Designing a minibinder against a Natronospirillum acyloxyacyl hydrolase

This site poses a mixed chemical problem. Its strands expose greasy and aromatic side chains beside serines and a histidine, while its loops present charges and backbone groups. A binder must cover the nonpolar surface while giving any polar group it buries a partner.

The target is an acyloxyacyl hydrolase from Natronospirillum, possibly a single domain of it: MRVLALLLTLTLLADPVQADTANDRTAAYLRIFIGQVDVGRDEADSQYGLEWQSAERWSRFELTPYVGLLRTRHASHMLYAGVQRRTAIRQDGLGPALLVGFAPGLYHHGGNSDTDLGFPLQFKSSVGIDYEFPDSTRMGLHFSHISNASLADDNPGTELLTLKYGLNF

The starting binder is an 83-residue helical miniprotein: MYDEFVRELFRIRRSAKNRREFRRRFRDLQRRFYRRFFRRFFRRFRNASSPEERSDLIAELFIFLFFMNWMSFVANRIIFPEQ

This is the structural model for those sequences.
């Protein structure tokens, strides 16, 4: 069932792989991204932004801190900070990898057609696939859900589909 | 805990008269599980004896919050979608 697929994703996050193939530290990344918000709805909007990932790994779950800022075409914004887990499929770390992320953030509703999420505190849960190239750049496709996790009485939520391009430094 | 949450979610879906009642009862369900998780979490965090133990507890918190946030997507888009 769909719950099993979610639990499988969390199991991958909770089972640290020997992802550090030759190094004690992961690389830092700056990502630029574009995509959609309110995916699958008639009034879907475009969104874009920047995301910075630390090189530092945190805890035995190999979580890396990251921060991002997204903006929709109708001027909704979200500043978010959280953790993500990258699990490379190949031993050398190149090619495909799975990413799972969770980030609290501050949301501002901008335009009429964007879903009004109704509460400034929101949580972004993400799953995605990255591909690392030999020059250490990355490209990825991510699916995310933003909601206030029922902290407010109304929790409309939205979905994002995002293409990210990452630069190492 | 997670299997219990899913069972309760489907129970609410079967018994709710309309989407408005479903959403209210789903919110209340999430809030009950937040209270239960955080009571246990704060006790364990206060009693933790090492930085490694505290880091693992924080990771458990993020896993729980990830699950609860994702369940909002499942409830509102899969179990009882808008018409």
């Amino acid at each position: 069932m769909r719950v099993l697929a979610l639990l499988l994703t969390l199991t991958l996050l909770a089972d640290p792989v020997q992802a550090d193939t030759a190094n004690d530290r992961t690389a830092a990344y700056l990502r630029i991204f574009i995509g959609q918000v309110d995916v699958g709805r008639d009034e879907a909007d475009s969104q874009y932004g920047l995301e910075w990932q630390s090189a530092e790994r945190w805890s035995r779950f190999e979580l890396t801190p990251y921060v991002g800022l997204l903006r929709t075409r109708h001027a909704s914004h979200m500043l978010y900070a959280g953790v993500q887990r990258r699990t490379a499929i190949r031993q050398d770390g190149l090619g495909p990898a799975l990413l799972v992320g969770f980030a609290p953030g501050l949301y501002h509703h901008g335009g009429n057609s964007d879903t009004d999420l109704g509460f400034p505190l929101q949580f972004k849960s993400s799953v995605g696939i990255d591909y690392e190239f030999p020059d250490s750049t990355r490209m990825g496709l991510h699916f995310s859900h933003i909601s206030n996790a029922s902290l407010a009485d109304d929790n409309p939520g939205t979905e994002l589909l995002t293409l990210k391009y990452g630069l190492n430094f | 805990m997670y299997d219990e949450f899913v069972r309760e979610l489907f129970r609410i879906r079967r018994s709710a008269k309309n989407r408005r009642e479903f959403r209210r009862r789903f919110r209340d369900l999430q809030r009950r599980f937040y209270r239960r998780f955080f009571r246990r979490f704060f006790r364990r965090f206060r009693n933790a004896s090492s930085p490694e133990e505290r880091s693992d507890l924080i990771a458990e918190l993020f896993i729980f919050l990830f699950f609860m946030n994702w369940m909002s997507f499942v409830a509102n888009r899969i179990i009882f979608p808008e018409q």

All structures and binding effects here are computed estimates that only experiments could confirm. Each variant is compared with the parent, the best design so far. Edits are always in the binder, in its third helix unless stated otherwise.

1. Problem: Binder Leu65 packs against target Phe102. What does p.Leu65Pro do? Solution: The variant ranks better and becomes the parent. Pro65 still meets Phe102, while binder Phe62 loses that contact and binder Tyr34 loses a backbone hydrogen bond to target Ala149. Proline may reshape the helix favorably, but the contacts do not explain the gain.

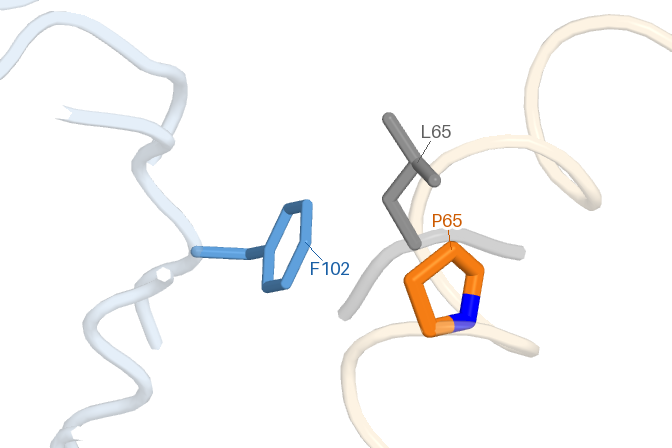
The p.Leu65Pro edit beside target Phe102, with the old side chain gray, the new one orange and target residues blue. Each close-up shows one of several predicted models, with close polar atoms joined by dashes; some don't hold up in repeat predictions, and the text doesn't count them.

2. Problem: Gln30, in the binder's second helix, hydrogen-bonds to target Ser150. How does p.Gln30His fare? Solution: Predicted binding is essentially unchanged, and the parent stays. His30 keeps the bond and packs against target Ala149 and Ser150, suggesting that either polar side chain serves this loop.

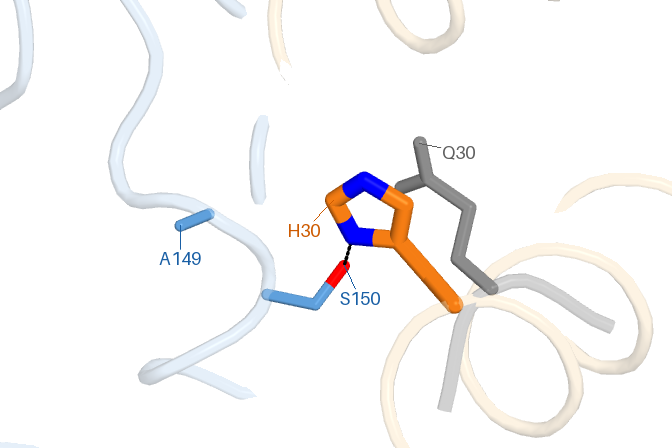
The p.Gln30His edit with target Ala149 and Ser150.

3. Problem: Binder Ala59 touches target Phe61, and binder Asn69 hydrogen-bonds to target Ser125, Ser147 and the backbone of Phe123 and His145. What follows from p.Ala59Gly with p.Asn69Pro? Solution: The pair is predicted to impair binding severely, and no reliable complex emerges. Proline cannot reproduce the amide's bonds, and both replacements can destabilize a helix, so either could be responsible.

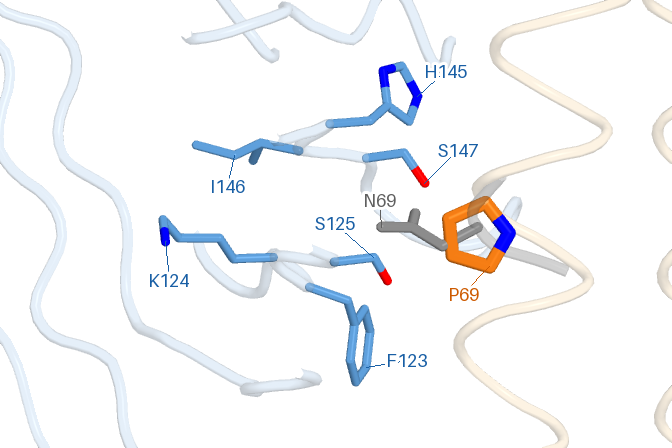
The p.Asn69Pro edit, overlaid on the parent's pose, near target Phe123, Ser125, His145 and Ser147.

4. Problem: Binder Trp70 lies across target Ser125 to Val127 and Phe143 to His145. What is the effect of p.Trp70Met? Solution: The variant ranks worse. Met70 reaches only Ser125, and binder Arg23 loses its salt bridge to target Asp154. A slim, flexible chain probably cannot span both strands as the broad indole does.

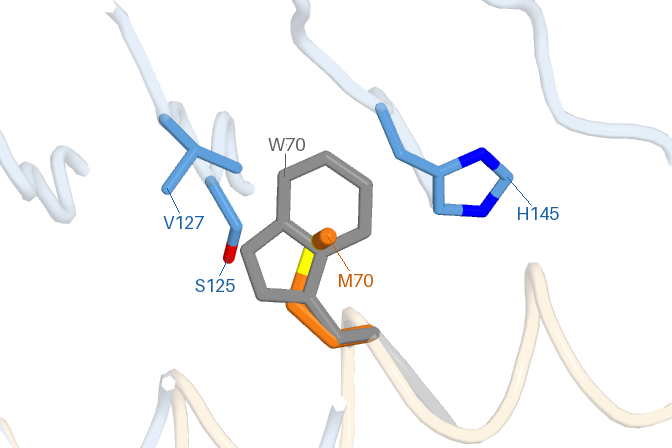
The p.Trp70Met edit with target Ser125, Val127 and His145.

5. Problem: Near that same Trp70, binder Ser72 grazes target His145, Ser147 and Asn155. How do p.Trp70Phe and p.Ser72Thr fare together? Solution: The predicted effect is strongly negative. Phe70 contacts only target Phe143, and Thr72 rests against His145. Reduced coverage of the strands is a plausible cause, though the two edits cannot be separated.

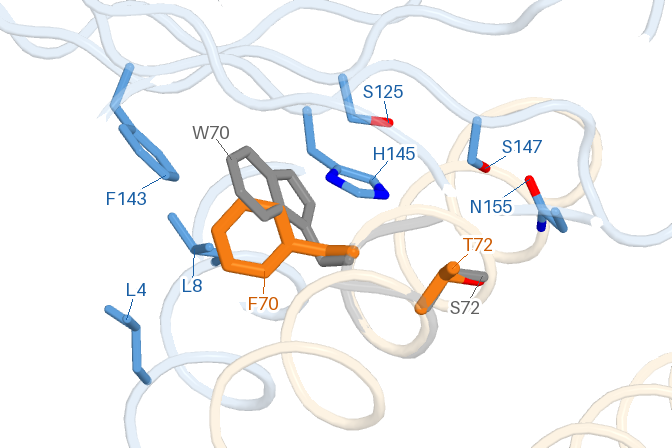
The p.Trp70Phe and p.Ser72Thr edits with target Ser125, Phe143, His145, Ser147 and Asn155.

6. Problem: With binder Trp70 spanning two target strands, what does p.Trp70Tyr do alone? Solution: It ranks far worse, and the binder cannot be placed with confidence. Aromatic character alone seems insufficient, and the size and shape of tryptophan's fused rings probably matter.

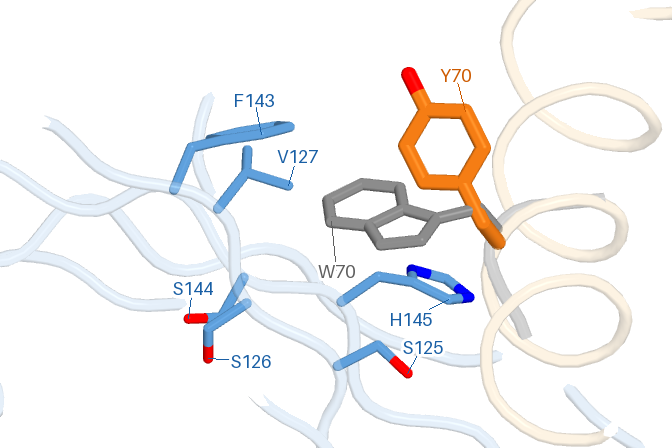
The p.Trp70Tyr edit, overlaid on the parent's pose, near target Ser125, Val127, Phe143 and His145.

7. Problem: Binder Arg23, in the second helix, pairs with target Asp154 and bonds to the Asn155 backbone. Binder Phe73 packs against target Phe143, His145 and Glu159. What happens with p.Arg23Asp and p.Phe73Arg? Solution: Together they are predicted to diminish binding sharply, leaving no dependable pose. Asp23 would face a like charge, and Arg73 would bring charge onto an aromatic patch. Either or both may be at fault.

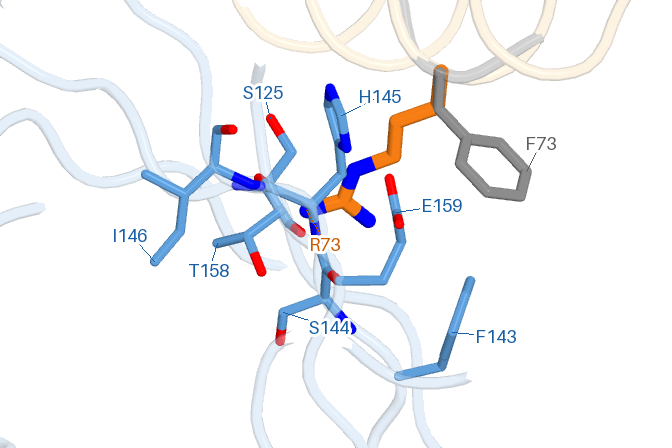
The p.Phe73Arg edit, overlaid on the parent's pose, near target Phe143, His145 and Glu159.

8. Problem: Binder Phe62 touches target Val83, while binder Asn69 bonds to target serines and strand backbone. What comes of p.Phe62Glu with p.Asn69Asp? Solution: The variant ranks far worse and has no trustworthy pose. Glutamate would put charge against a greasy surface, and aspartate lacks the amide's hydrogen-bond donor. Their separate costs are unknown.

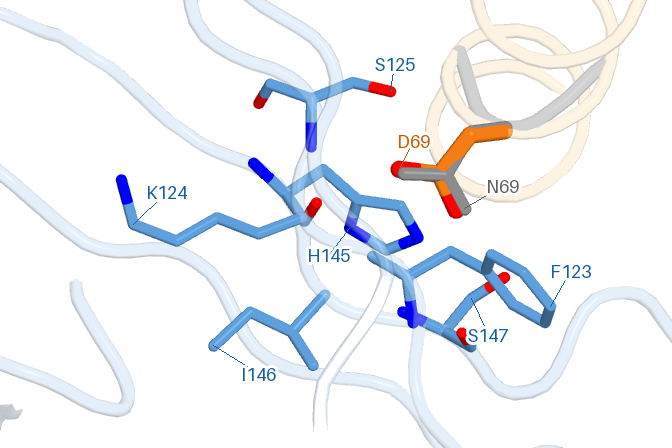
The p.Asn69Asp edit, overlaid on the parent's pose, near target Phe123, Ser125, His145 and Ser147.

9. Problem: Binder Glu52 only brushes target Arg60. What does neutralizing it with p.Glu52Gln do? Solution: The ranking hardly moves, so the parent stays. The pose shifts, but Gln52 remains just as marginal a contact, suggesting that this charge contributes little.

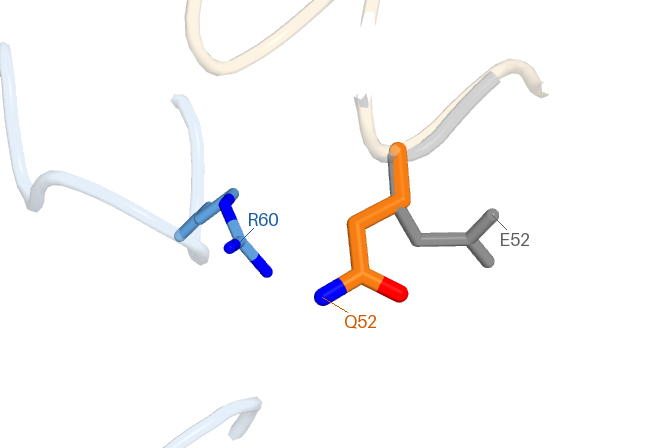
The p.Glu52Gln edit with target Arg60.

10. Problem: Binder Ser72 makes only faint contact with target His145, Ser147 and Asn155. How does p.Ser72Arg compare? Solution: The predicted effect is neutral, and the edit is not kept. Arg72 packs against all three and target Pro156, and bonds to the backbone of Asn155 and Pro156. The cost of immobilizing and desolvating a long, charged chain may cancel these gains.

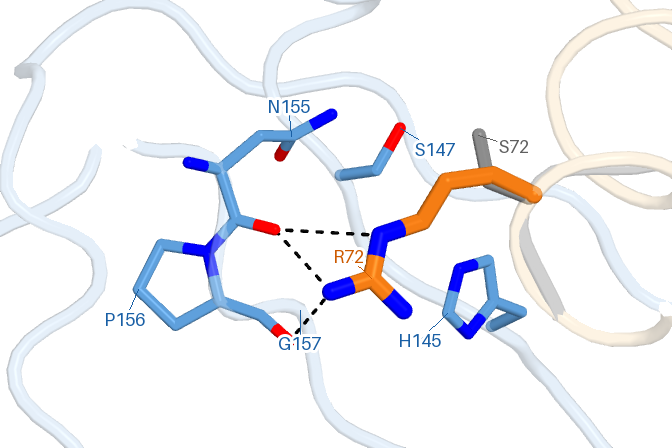
The p.Ser72Arg edit with target His145, Ser147, Asn155 and Pro156.

11. Problem: Binder Phe66 covers target Val100, Gly101, Phe102 and Ser125. What results from p.Phe66Leu? Solution: This edit is predicted to impair binding. Leu66 retains only Phe102. Lost packing may contribute, although the contacts alone do not establish the cause.

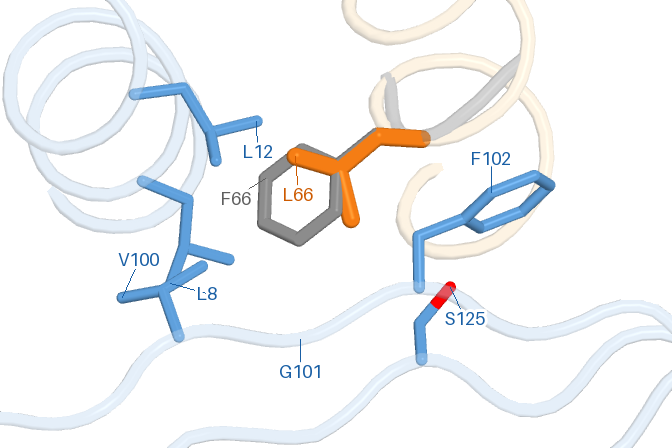
The p.Phe66Leu edit with target Val100, Gly101, Phe102 and Ser125.

12. Problem: Binder Arg77 forms a salt bridge with target Glu159 and bonds to the Val39 backbone, while sitting near the like charge of target Arg41. What does p.Arg77Ser do? Solution: It ranks far worse. Ser77 scarcely reaches Glu159, so arginine's salt bridge and hydrogen bonding apparently outweigh any repulsion.

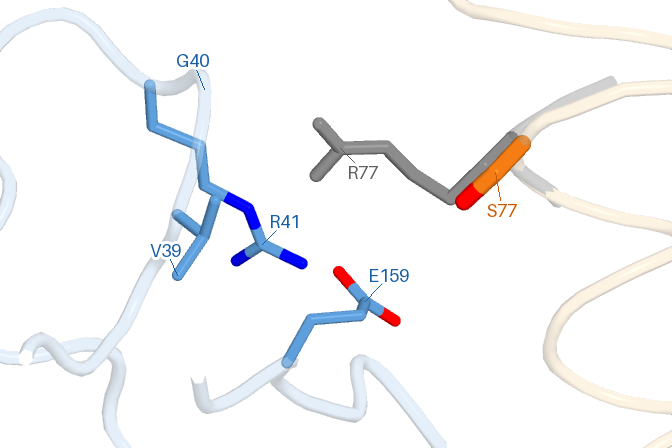
The p.Arg77Ser edit with target Val39, Arg41 and Glu159.

13. Problem: Binder Ser55 touches target Phe61, and binder Phe66 covers target Val100 to Phe102 and Ser125. How do p.Ser55Asp and p.Phe66Pro fare together? Solution: The pair is predicted to boost binding, and both edits enter the parent. Asp55 keeps Phe61 and adds a salt bridge to target Arg60, while Pro66 touches only Phe102. Binder Ile58 and Phe62 gain contact with target Phe61, and binder Asn69 with target Phe123. Leucine at 66 gave up the same contacts and ranked worse, so the new charge pair or a reseated helix may explain the difference. Neither edit can be credited alone.

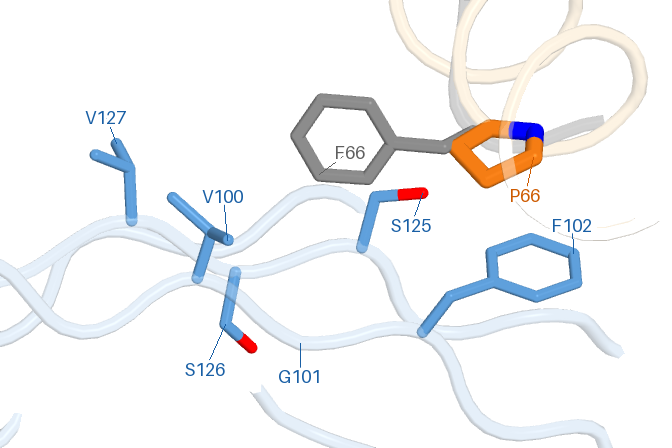
The p.Phe66Pro edit with target Val100, Gly101, Phe102 and Ser125.

14. Problem: Binder Phe62 now packs against target Phe61, Leu63 and Val83. What does p.Phe62Tyr change? Solution: The variant ranks about level, and the parent is retained. Tyr62 has the same partners, so the ring probably does the work, with the hydroxyl merely tolerated.

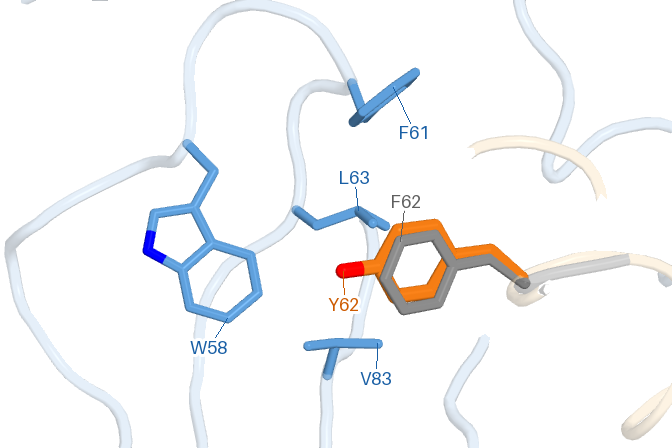
The p.Phe62Tyr edit with target Phe61, Leu63 and Val83.

15. Problem: Binder Ser72 still sits loosely beside target His145, Ser147 and Asn155. What is the effect of p.Ser72His? Solution: It is predicted to improve binding and is kept. His72 hydrogen-bonds to His145 and to both the side chain and backbone of Asn155, and packs against Ser147 and Asn155. Binder Phe62 loses touch with target Phe61. The compact imidazole may reach these polar partners at less cost than arginine.

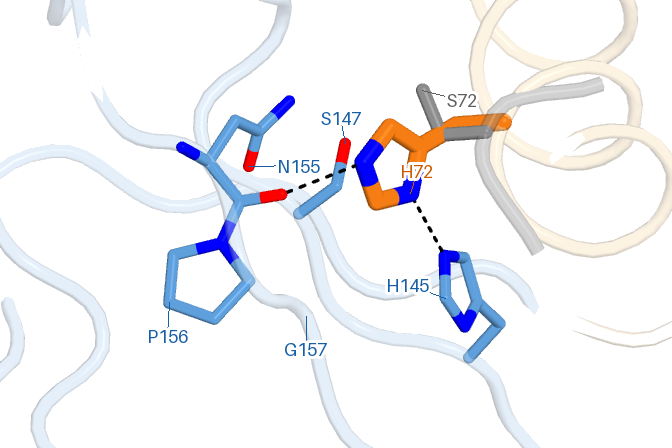
The p.Ser72His edit with target His145, Ser147 and Asn155.

Variant 15 is the best design overall, carrying p.Ser55Asp, p.Leu65Pro, p.Phe66Pro and p.Ser72His. It ranks far better than the start, and its interface is predicted with confidence.

Its sequence is: MYDEFVRELFRIRRSAKNRREFRRRFRDLQRRFYRRFFRRFFRRFRNASSPEERDDLIAELFIFPPFMNWMHFVANRIIFPEQ

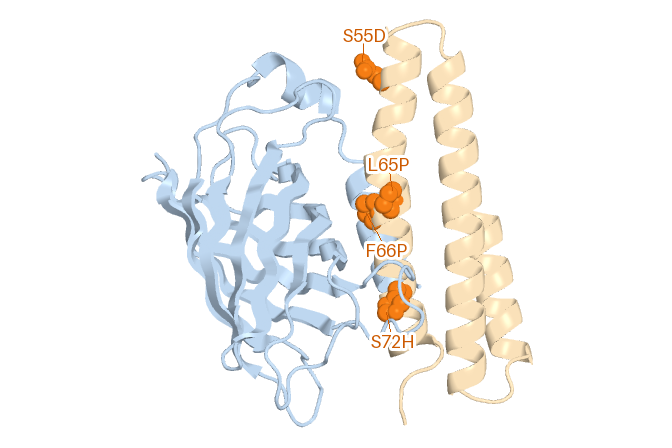
The final complex, with the target pale blue, the binder pale orange and side chains that differ from the start as orange spheres.

For this target, the predictions favor a broad tryptophan at binder position 70 across the Ser125 and His145 strands, arginine at 77 against target Glu159, and histidine at 72 between target His145 and Asn155. They also favor proline at 65 beside target Phe102 and, as a pair, proline at 66 with aspartate at 55 facing target Arg60. Position 62 accepts either phenylalanine or tyrosine, and position 30 glutamine or histidine.

On evidence from paired edits only, the predictions support keeping the binder's Asn69 amide for strand hydrogen bonds, its Phe73 ring against target Phe143 and His145, and its Arg23 charge against target Asp154. They disfavor smaller side chains at 70, leucine at 66 and serine at 77, and suggest caution with new charges at 62, 69 and 73.